Engineer: The target is 7,8-dihydroneopterin aldolase from Thermoclostridium stercorarium: MLKIKLNNMQFYGYHGVLPEEKKLGQIFQVDVVVYISEECIKNDNLENTVNYVEIYNIVKNEIENQRYNLIEFLAERIAEKIHSFYSKPITRIIVRIRKPSAPINGILDYAEVEVDKNYG

The starting binder is a nanobody, numbered sequentially along its chain: QVQLVESGGGLAKPGGSLRLSCVATGTISKILAMGWYRQAPGKDRELVAEILPNGRLFYADSVKGRFTISRDDAKNAVYLQMSDLKSEDTAVYYCNIIPMPGYYPGGGLGNYWGQGTRVTVSS

Here is the predicted structure of the unmutated complex.
Amino acid sequence: MLKIKLNNMQFYGYHGVLPEEKKLGQIFQVDVVVYISEECIKNDNLENTVNYVEIYNIVKNEIENQRYNLIEFLAERIAEKIHSFYSKPITRIIVRIRKPSAPINGILDYAEVEVDKNYG
Amino acid sequence: QVQLVESGGGLAKPGGSLRLSCVATGTISKILAMGWYRQAPGKDRELVAEILPNGRLFYADSVKGRFTISRDDAKNAVYLQMSDLKSEDTAVYYCNIIPMPGYYPGGGLGNYWGQGTRVTVSS
């Protein structure tokens, strides 16, 4: 089993339920972990494997050019789009999204949601 | 340069049907998603239906069993068949096509959006 990890990708976006989140936006930090069947690594051929630059661009587009109320829904859409693009080699996708500037009356480093999707 | 043209909106009675159409003018060589969003007055835009490259479909719970998304690659078109319409379906409906970044002509970044087509469901 092979894992490809894209750690702490950072983009500016306008996701959230609060008016200030929708109007002002904030930085979102994203992790993606993609699990790939070892059968896809038998040769040096990009068409049979996962291109992490394409994954990065999918995440970038969803954060920067979409607007959702719930970051857990955003995470699910990211996972579904990645899987649909590479469905045969990918067996599992984990997406974590953090709001380091979440408007919470309190002290914490960030709020985070995690989606863990199994595709077989 | 890609332009999306929506059509098929209008006035319907509860229980009625409408078929929305969206046609892309131009070439999009690699598409990540095609979908329909809607926005009611004073509410946020929401995803209604989406069709992905492997044929996987997404429908919002509020429209499951009533709406059907489809595509026609020969016409560069995506459709939304709306049946059993309800007053809460009243909104402006927007076509969305998401190209894979770096694979589309004309230099646009992110998503292509149509101008919107209005659907009104009232008795």

Analyst: All structures and binding changes here are computed predictions, not measurements.

Engineer: In CDR2, binder F58 rests against target F73 and R77. What does F58Y do?

Analyst: Predicted binding is essentially unchanged. Tyrosine meets the same residues, so the added hydroxyl seems to matter little. The starting design remains the reference.

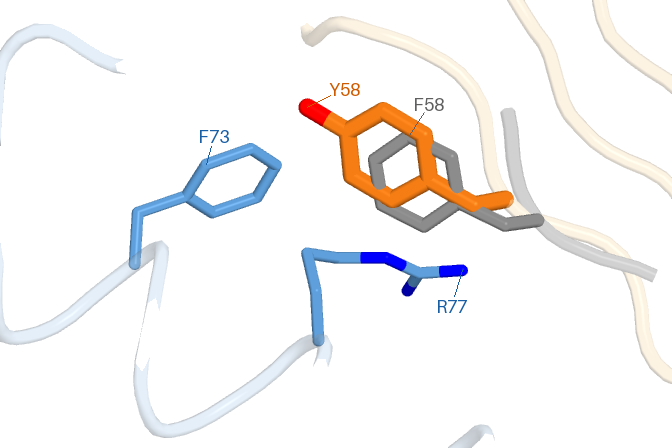
F58Y beside target F73 and R77, with the old side chain gray, the new one orange and target residues blue. Only one of the repeated predictions is pictured each time, with dashes for its possible hydrogen bonds; the description keeps to bonds found in a majority of the models.

Engineer: In CDR3, N111 hydrogen-bonds to target N61 and the backbone of N65. What about N111Y?

Analyst: That mutant is a poorer predicted binder, with no reliable placement on the target. A bulky ring probably cannot reproduce the small amide's hydrogen bonds.

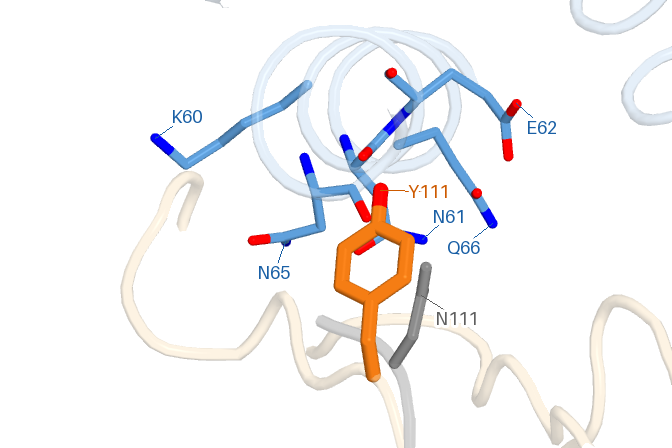
N111Y overlaid on the reference pose, near target N61, N65 and Q66.

Engineer: Back at the ring lying against target F73 and R77, how does F58V fare?

Analyst: It comes out far behind in the prediction, and its position on the target is uncertain. Valine is likely too short to cover that surface.

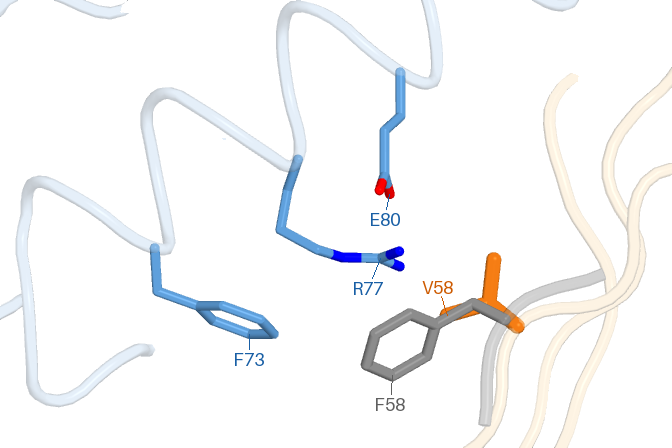
F58V with target F73, R77 and E80.

Engineer: Binder L52 sits against target E80 and S84, while G110 grazes target N61 and N65. What about L52I/G110Y?

Analyst: The pair is computed to be strongly unfavorable, and no dependable pose emerges. Either the altered branching at 52 or the bulk at 110 could be responsible.

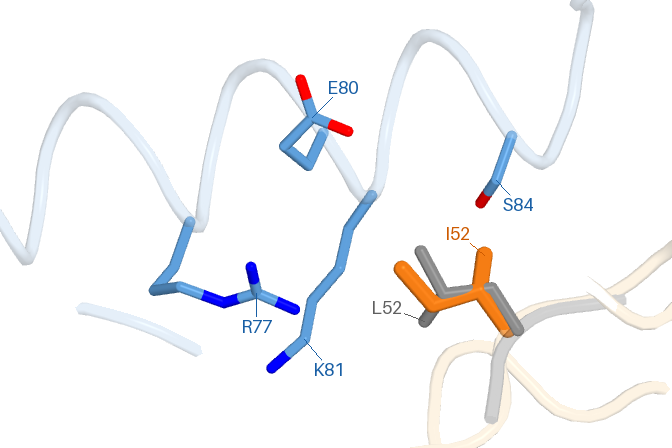
L52I overlaid on the reference pose, near target E80, K81 and S84.

Engineer: In CDR1, L32 contacts target I58 and F85. And L32I?

Analyst: It comes out about level. Isoleucine keeps target I58 and trades F85 for K81. Binder P53 and I98 gain packing, while binder D44 loses its salt bridge to target K22, so the changes may offset each other.

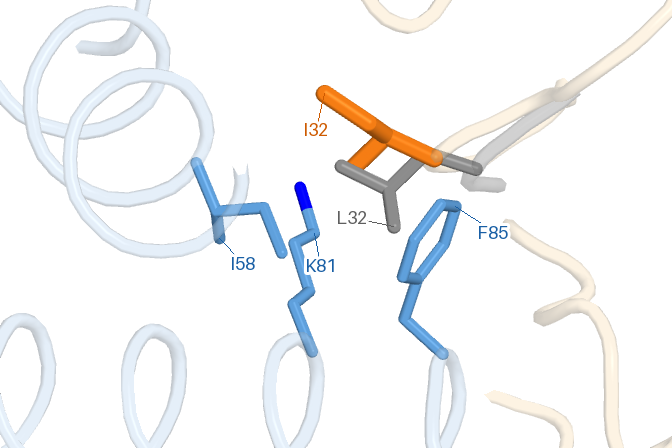
L32I among target I58, K81 and F85.

Engineer: Binder R56 forms a salt bridge with target E80 and a hydrogen bond with H83, and L109 only brushes target N65. What comes of R56K/L109V?

Analyst: This mutant is a better predicted binder and becomes the reference. Lysine keeps the salt bridge but drops the H83 bond. Valine settles against target N57 and K60, and binder P101 gains target E54 and F85. Closer CDR3 packing may explain the gain, though neither mutation is tested alone.

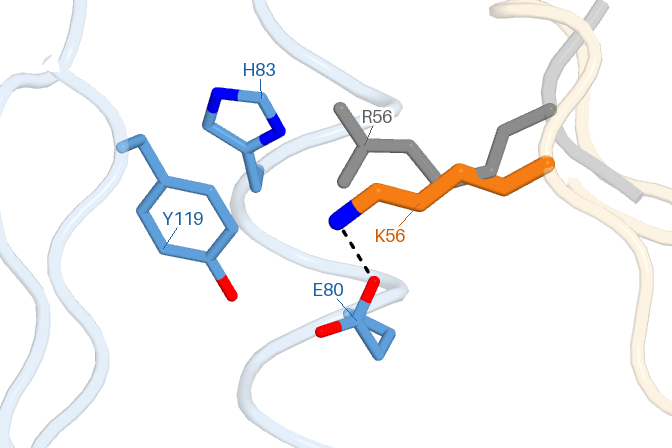
R56K with target E80, H83 and Y119.

Engineer: Binder F58 still leans on target F73 and R77. What about F58L?

Analyst: It comes out behind in the prediction, although leucine reaches both residues. With tyrosine tolerated and valine much poorer, the likely preference is for a broad aromatic face against the target's ring and arginine.

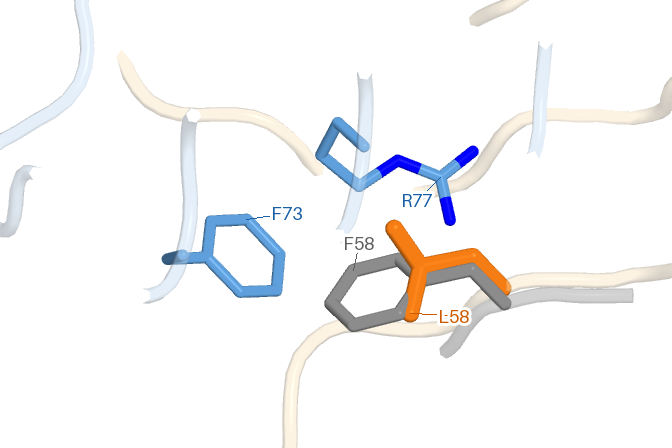
F58L against target F73 and R77.

Engineer: In CDR2, P53 touches target S84. What does P53R do?

Analyst: It is computed to be favorable and joins the reference. Arginine hydrogen-bonds to the backbone of target F85, which proline cannot do. Binder Y37 gains a hydrogen bond to target Y68, and binder Y103 meets target L46 and E54, though binder G110 loses its bond to target N61. The arginine's reach toward the helix end plausibly helps.

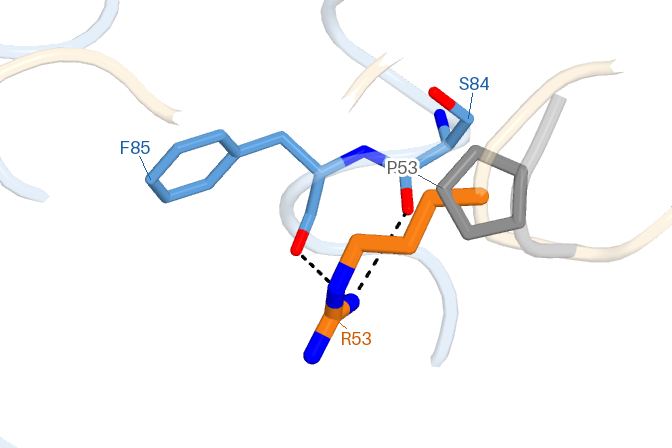
P53R beside target S84 and F85.

Engineer: In CDR3, Y104 has only a glancing contact with target V53. And Y104H?

Analyst: The prediction hardly moves. Histidine is just as loosely engaged, suggesting a peripheral position, and the reference stays.

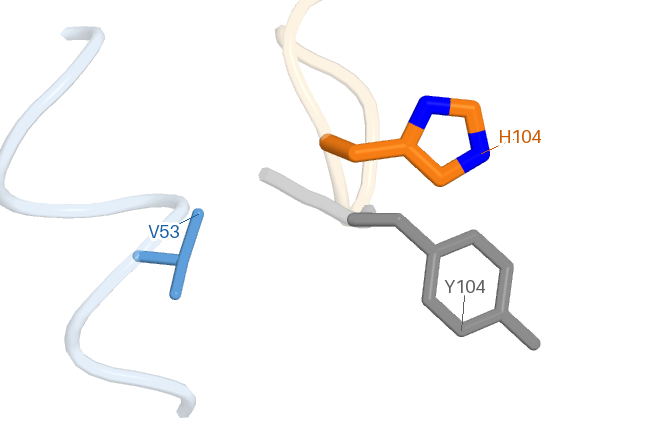
Y104H near target V53.

Engineer: Binder I98 lightly touches target N61, E62, Q66 and K81, and G102 skims target E54 and N57. What about I98P/G102S?

Analyst: That is a much poorer predicted binder, without a trustworthy pose. Proline removes a backbone hydrogen-bond donor and serine restricts a flexible glycine position, so either might distort CDR3.

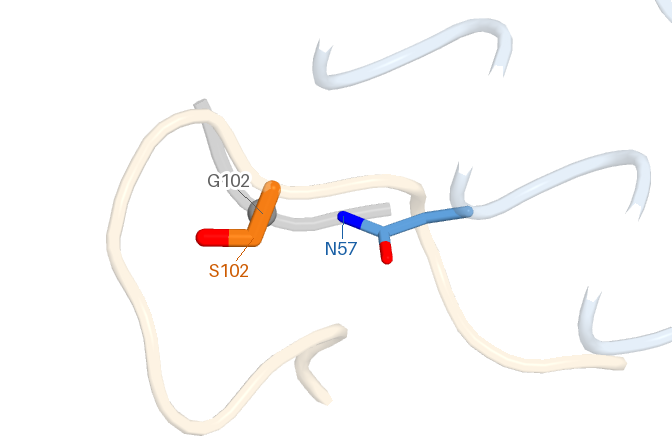
G102S near target N57.

Engineer: Binder L52 now lies against target E80, K81 and S84, with I98 still making its light contacts. How does L52G/I98V fare?

Analyst: It is computed to be unfavorable. Glycine scarcely reaches target S84, while V98, along with binder L32 and A33, packs against target K81. Binder L32 loses target I58, and binder Y103 loses target L46. Removing leucine may leave a gap that this rearrangement cannot fill, but valine could contribute too.

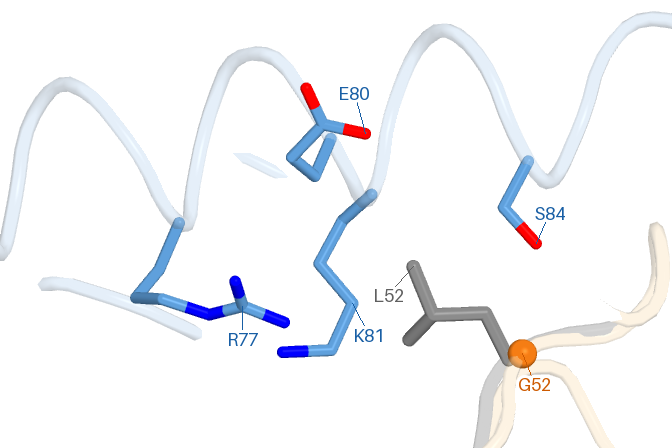
L52G with target R77, E80, K81 and S84.

Engineer: What about L32T/F58V, changing the leucine against target I58 and F85 and the ring against target F73 and R77?

Analyst: It falls far behind in the prediction and cannot be placed with confidence. F58V alone was already very costly in the starting design, so this says little about threonine.

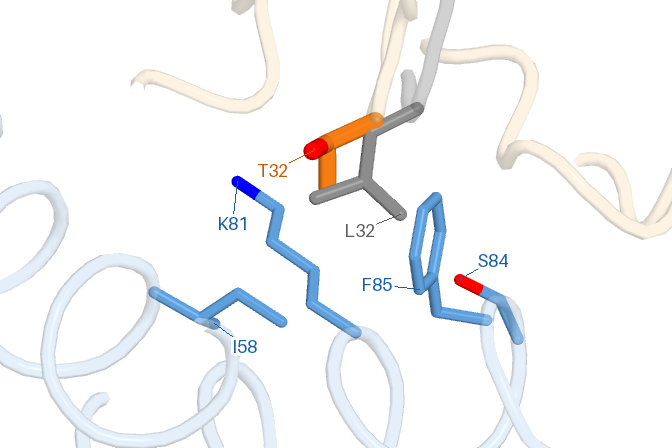
L32T among target I58, K81, S84 and F85.

Engineer: And G102S alone, at the glycine skimming target E54 and N57?

Analyst: Predicted binding stays about the same, despite a new backbone hydrogen bond to target N57, and the reference stands. That points to I98P as the likely problem in the earlier pair.

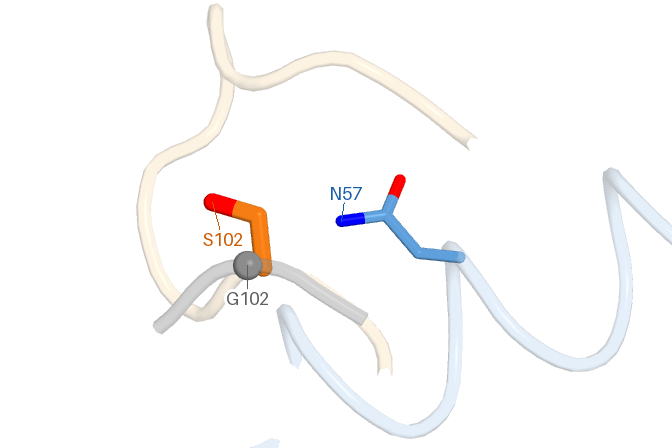
G102S beside target N57.

Engineer: Binder P105 rests on target V53, and N111 still hydrogen-bonds to target N61 and N65. What does P105G/N111E do?

Analyst: It is computed to be very unfavorable. Glycine makes no lasting contact, and glutamate, though still touching target N65, bonds to Q66 instead. Binder Y37 and N96 lose their hydrogen bonds to target Y68 and Q66, and binder Y103 leaves target E54. A looser loop, a disturbed polar network or both could be the cause.

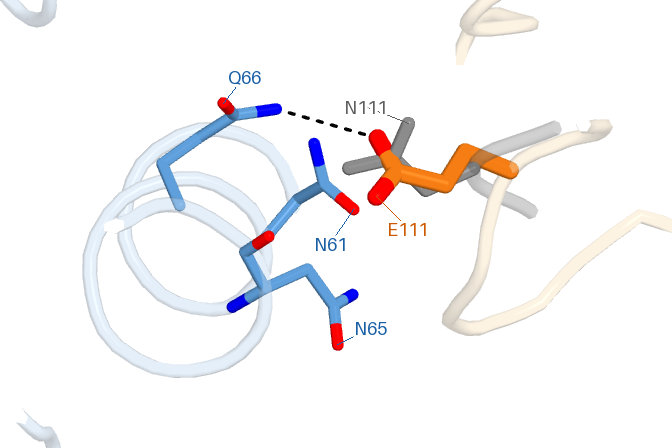
N111E with target N61, N65 and Q66.

Engineer: Binder K56 has its salt bridge to target E80. What about K56N?

Analyst: It is about neutral in the prediction, so lysine stays. Asparagine hardly reaches E80, while binder R53 and N54 gain backbone hydrogen bonds to target S84. The salt bridge seems dispensable, perhaps because those bonds compensate.

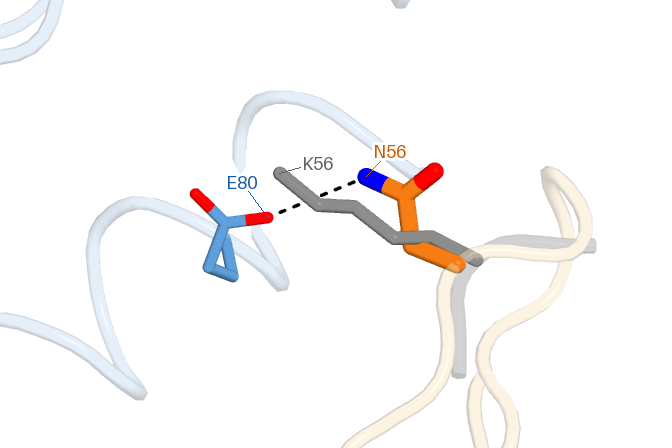
K56N near target E80.

Engineer: In CDR2, E50 forms salt bridges with target R77 and K81. And E50R?

Analyst: The mutant is a far poorer predicted binder, with no convincing pose. Reversing the charge puts a long, positive side chain against a positive patch, probably replacing attraction with repulsion.

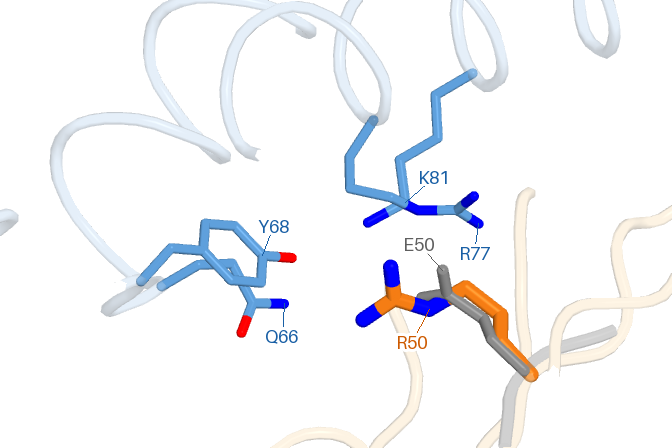
E50R overlaid on the reference pose, near target Q66, Y68, R77 and K81.

Engineer: In CDR1, I31 has no persistent contact with the target. What does I31V do?

Analyst: It comes out ahead in the prediction and becomes the reference. Valine makes no lasting contact either. Binder I98 gains packing on target K81 and binder G110 regains its backbone bond to target N61, while binder Y103 and P105 lose their packing. The effect is presumably indirect, and the contacts do not clearly explain it.

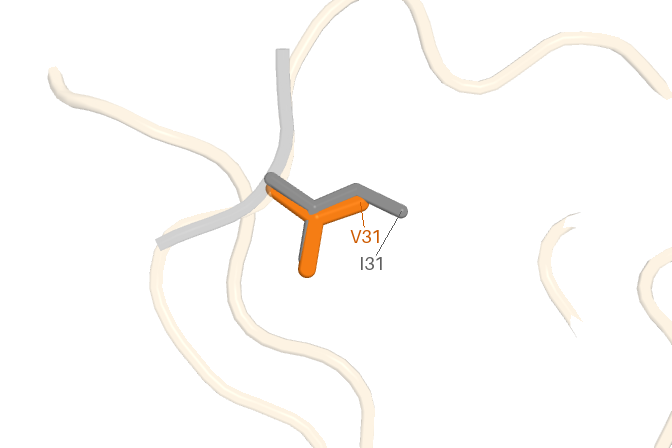
I31V, with no target residue close enough to draw.

Engineer: Binder L32 lies against target I58 and F85, and G110 has that backbone bond to target N61. What about L32H/G110D?

Analyst: The combination is computed to be strongly unfavorable. Histidine keeps its packing partners and adds hydrogen bonds to target S84 and the backbone of K81, but aspartate loses steady contact. Binder I98, P101 and V109 each lose some packing, though G102 and P105 gain contacts. Burying a polar ring or replacing the glycine could be responsible.

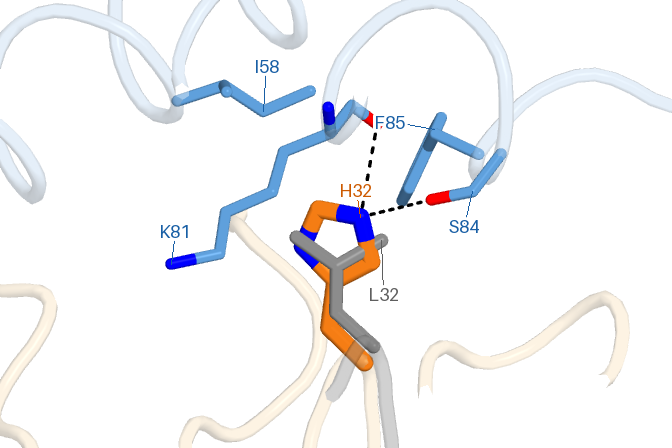
L32H among target I58, K81, S84 and F85.

Engineer: Which design is best overall?

Analyst: The one carrying I31V/P53R/R56K/L109V. It is a far better predicted binder than the start, although confidence in its interface is only moderate.

Its sequence is: QVQLVESGGGLAKPGGSLRLSCVATGTISKVLAMGWYRQAPGKDRELVAEILRNGKLFYADSVKGRFTISRDDAKNAVYLQMSDLKSEDTAVYYCNIIPMPGYYPGGGVGNYWGQGTRVTVSS

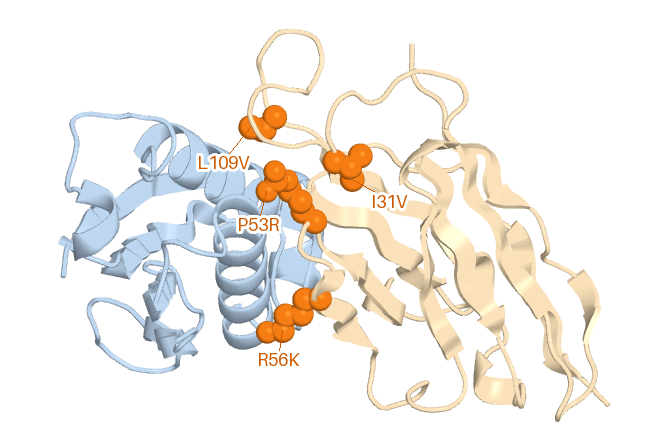
The final complex, with the target pale blue, the binder pale orange and the changed side chains as orange spheres.

Engineer: What does this target want from a binder?

Analyst: The predictions favor an acidic residue at binder position 50, facing target R77 and K81, and an aromatic ring at 58, against target F73 and R77. They favor leucine or isoleucine at 32 near target I58, arginine at 53 reaching the backbone of target F85, and asparagine at 111 bonding to target N61 and N65. Valine suits 31, away from the interface.

Leucine at 52, valine at 109 and glycine at 110 also look worth keeping, although that evidence comes only from paired mutations. Positions 56, 102 and 104 tolerate the alternatives tried. The predictions argue against a positive charge at 50, smaller aliphatic side chains at 58, a bulky ring at 111 and, by inference, proline at 98.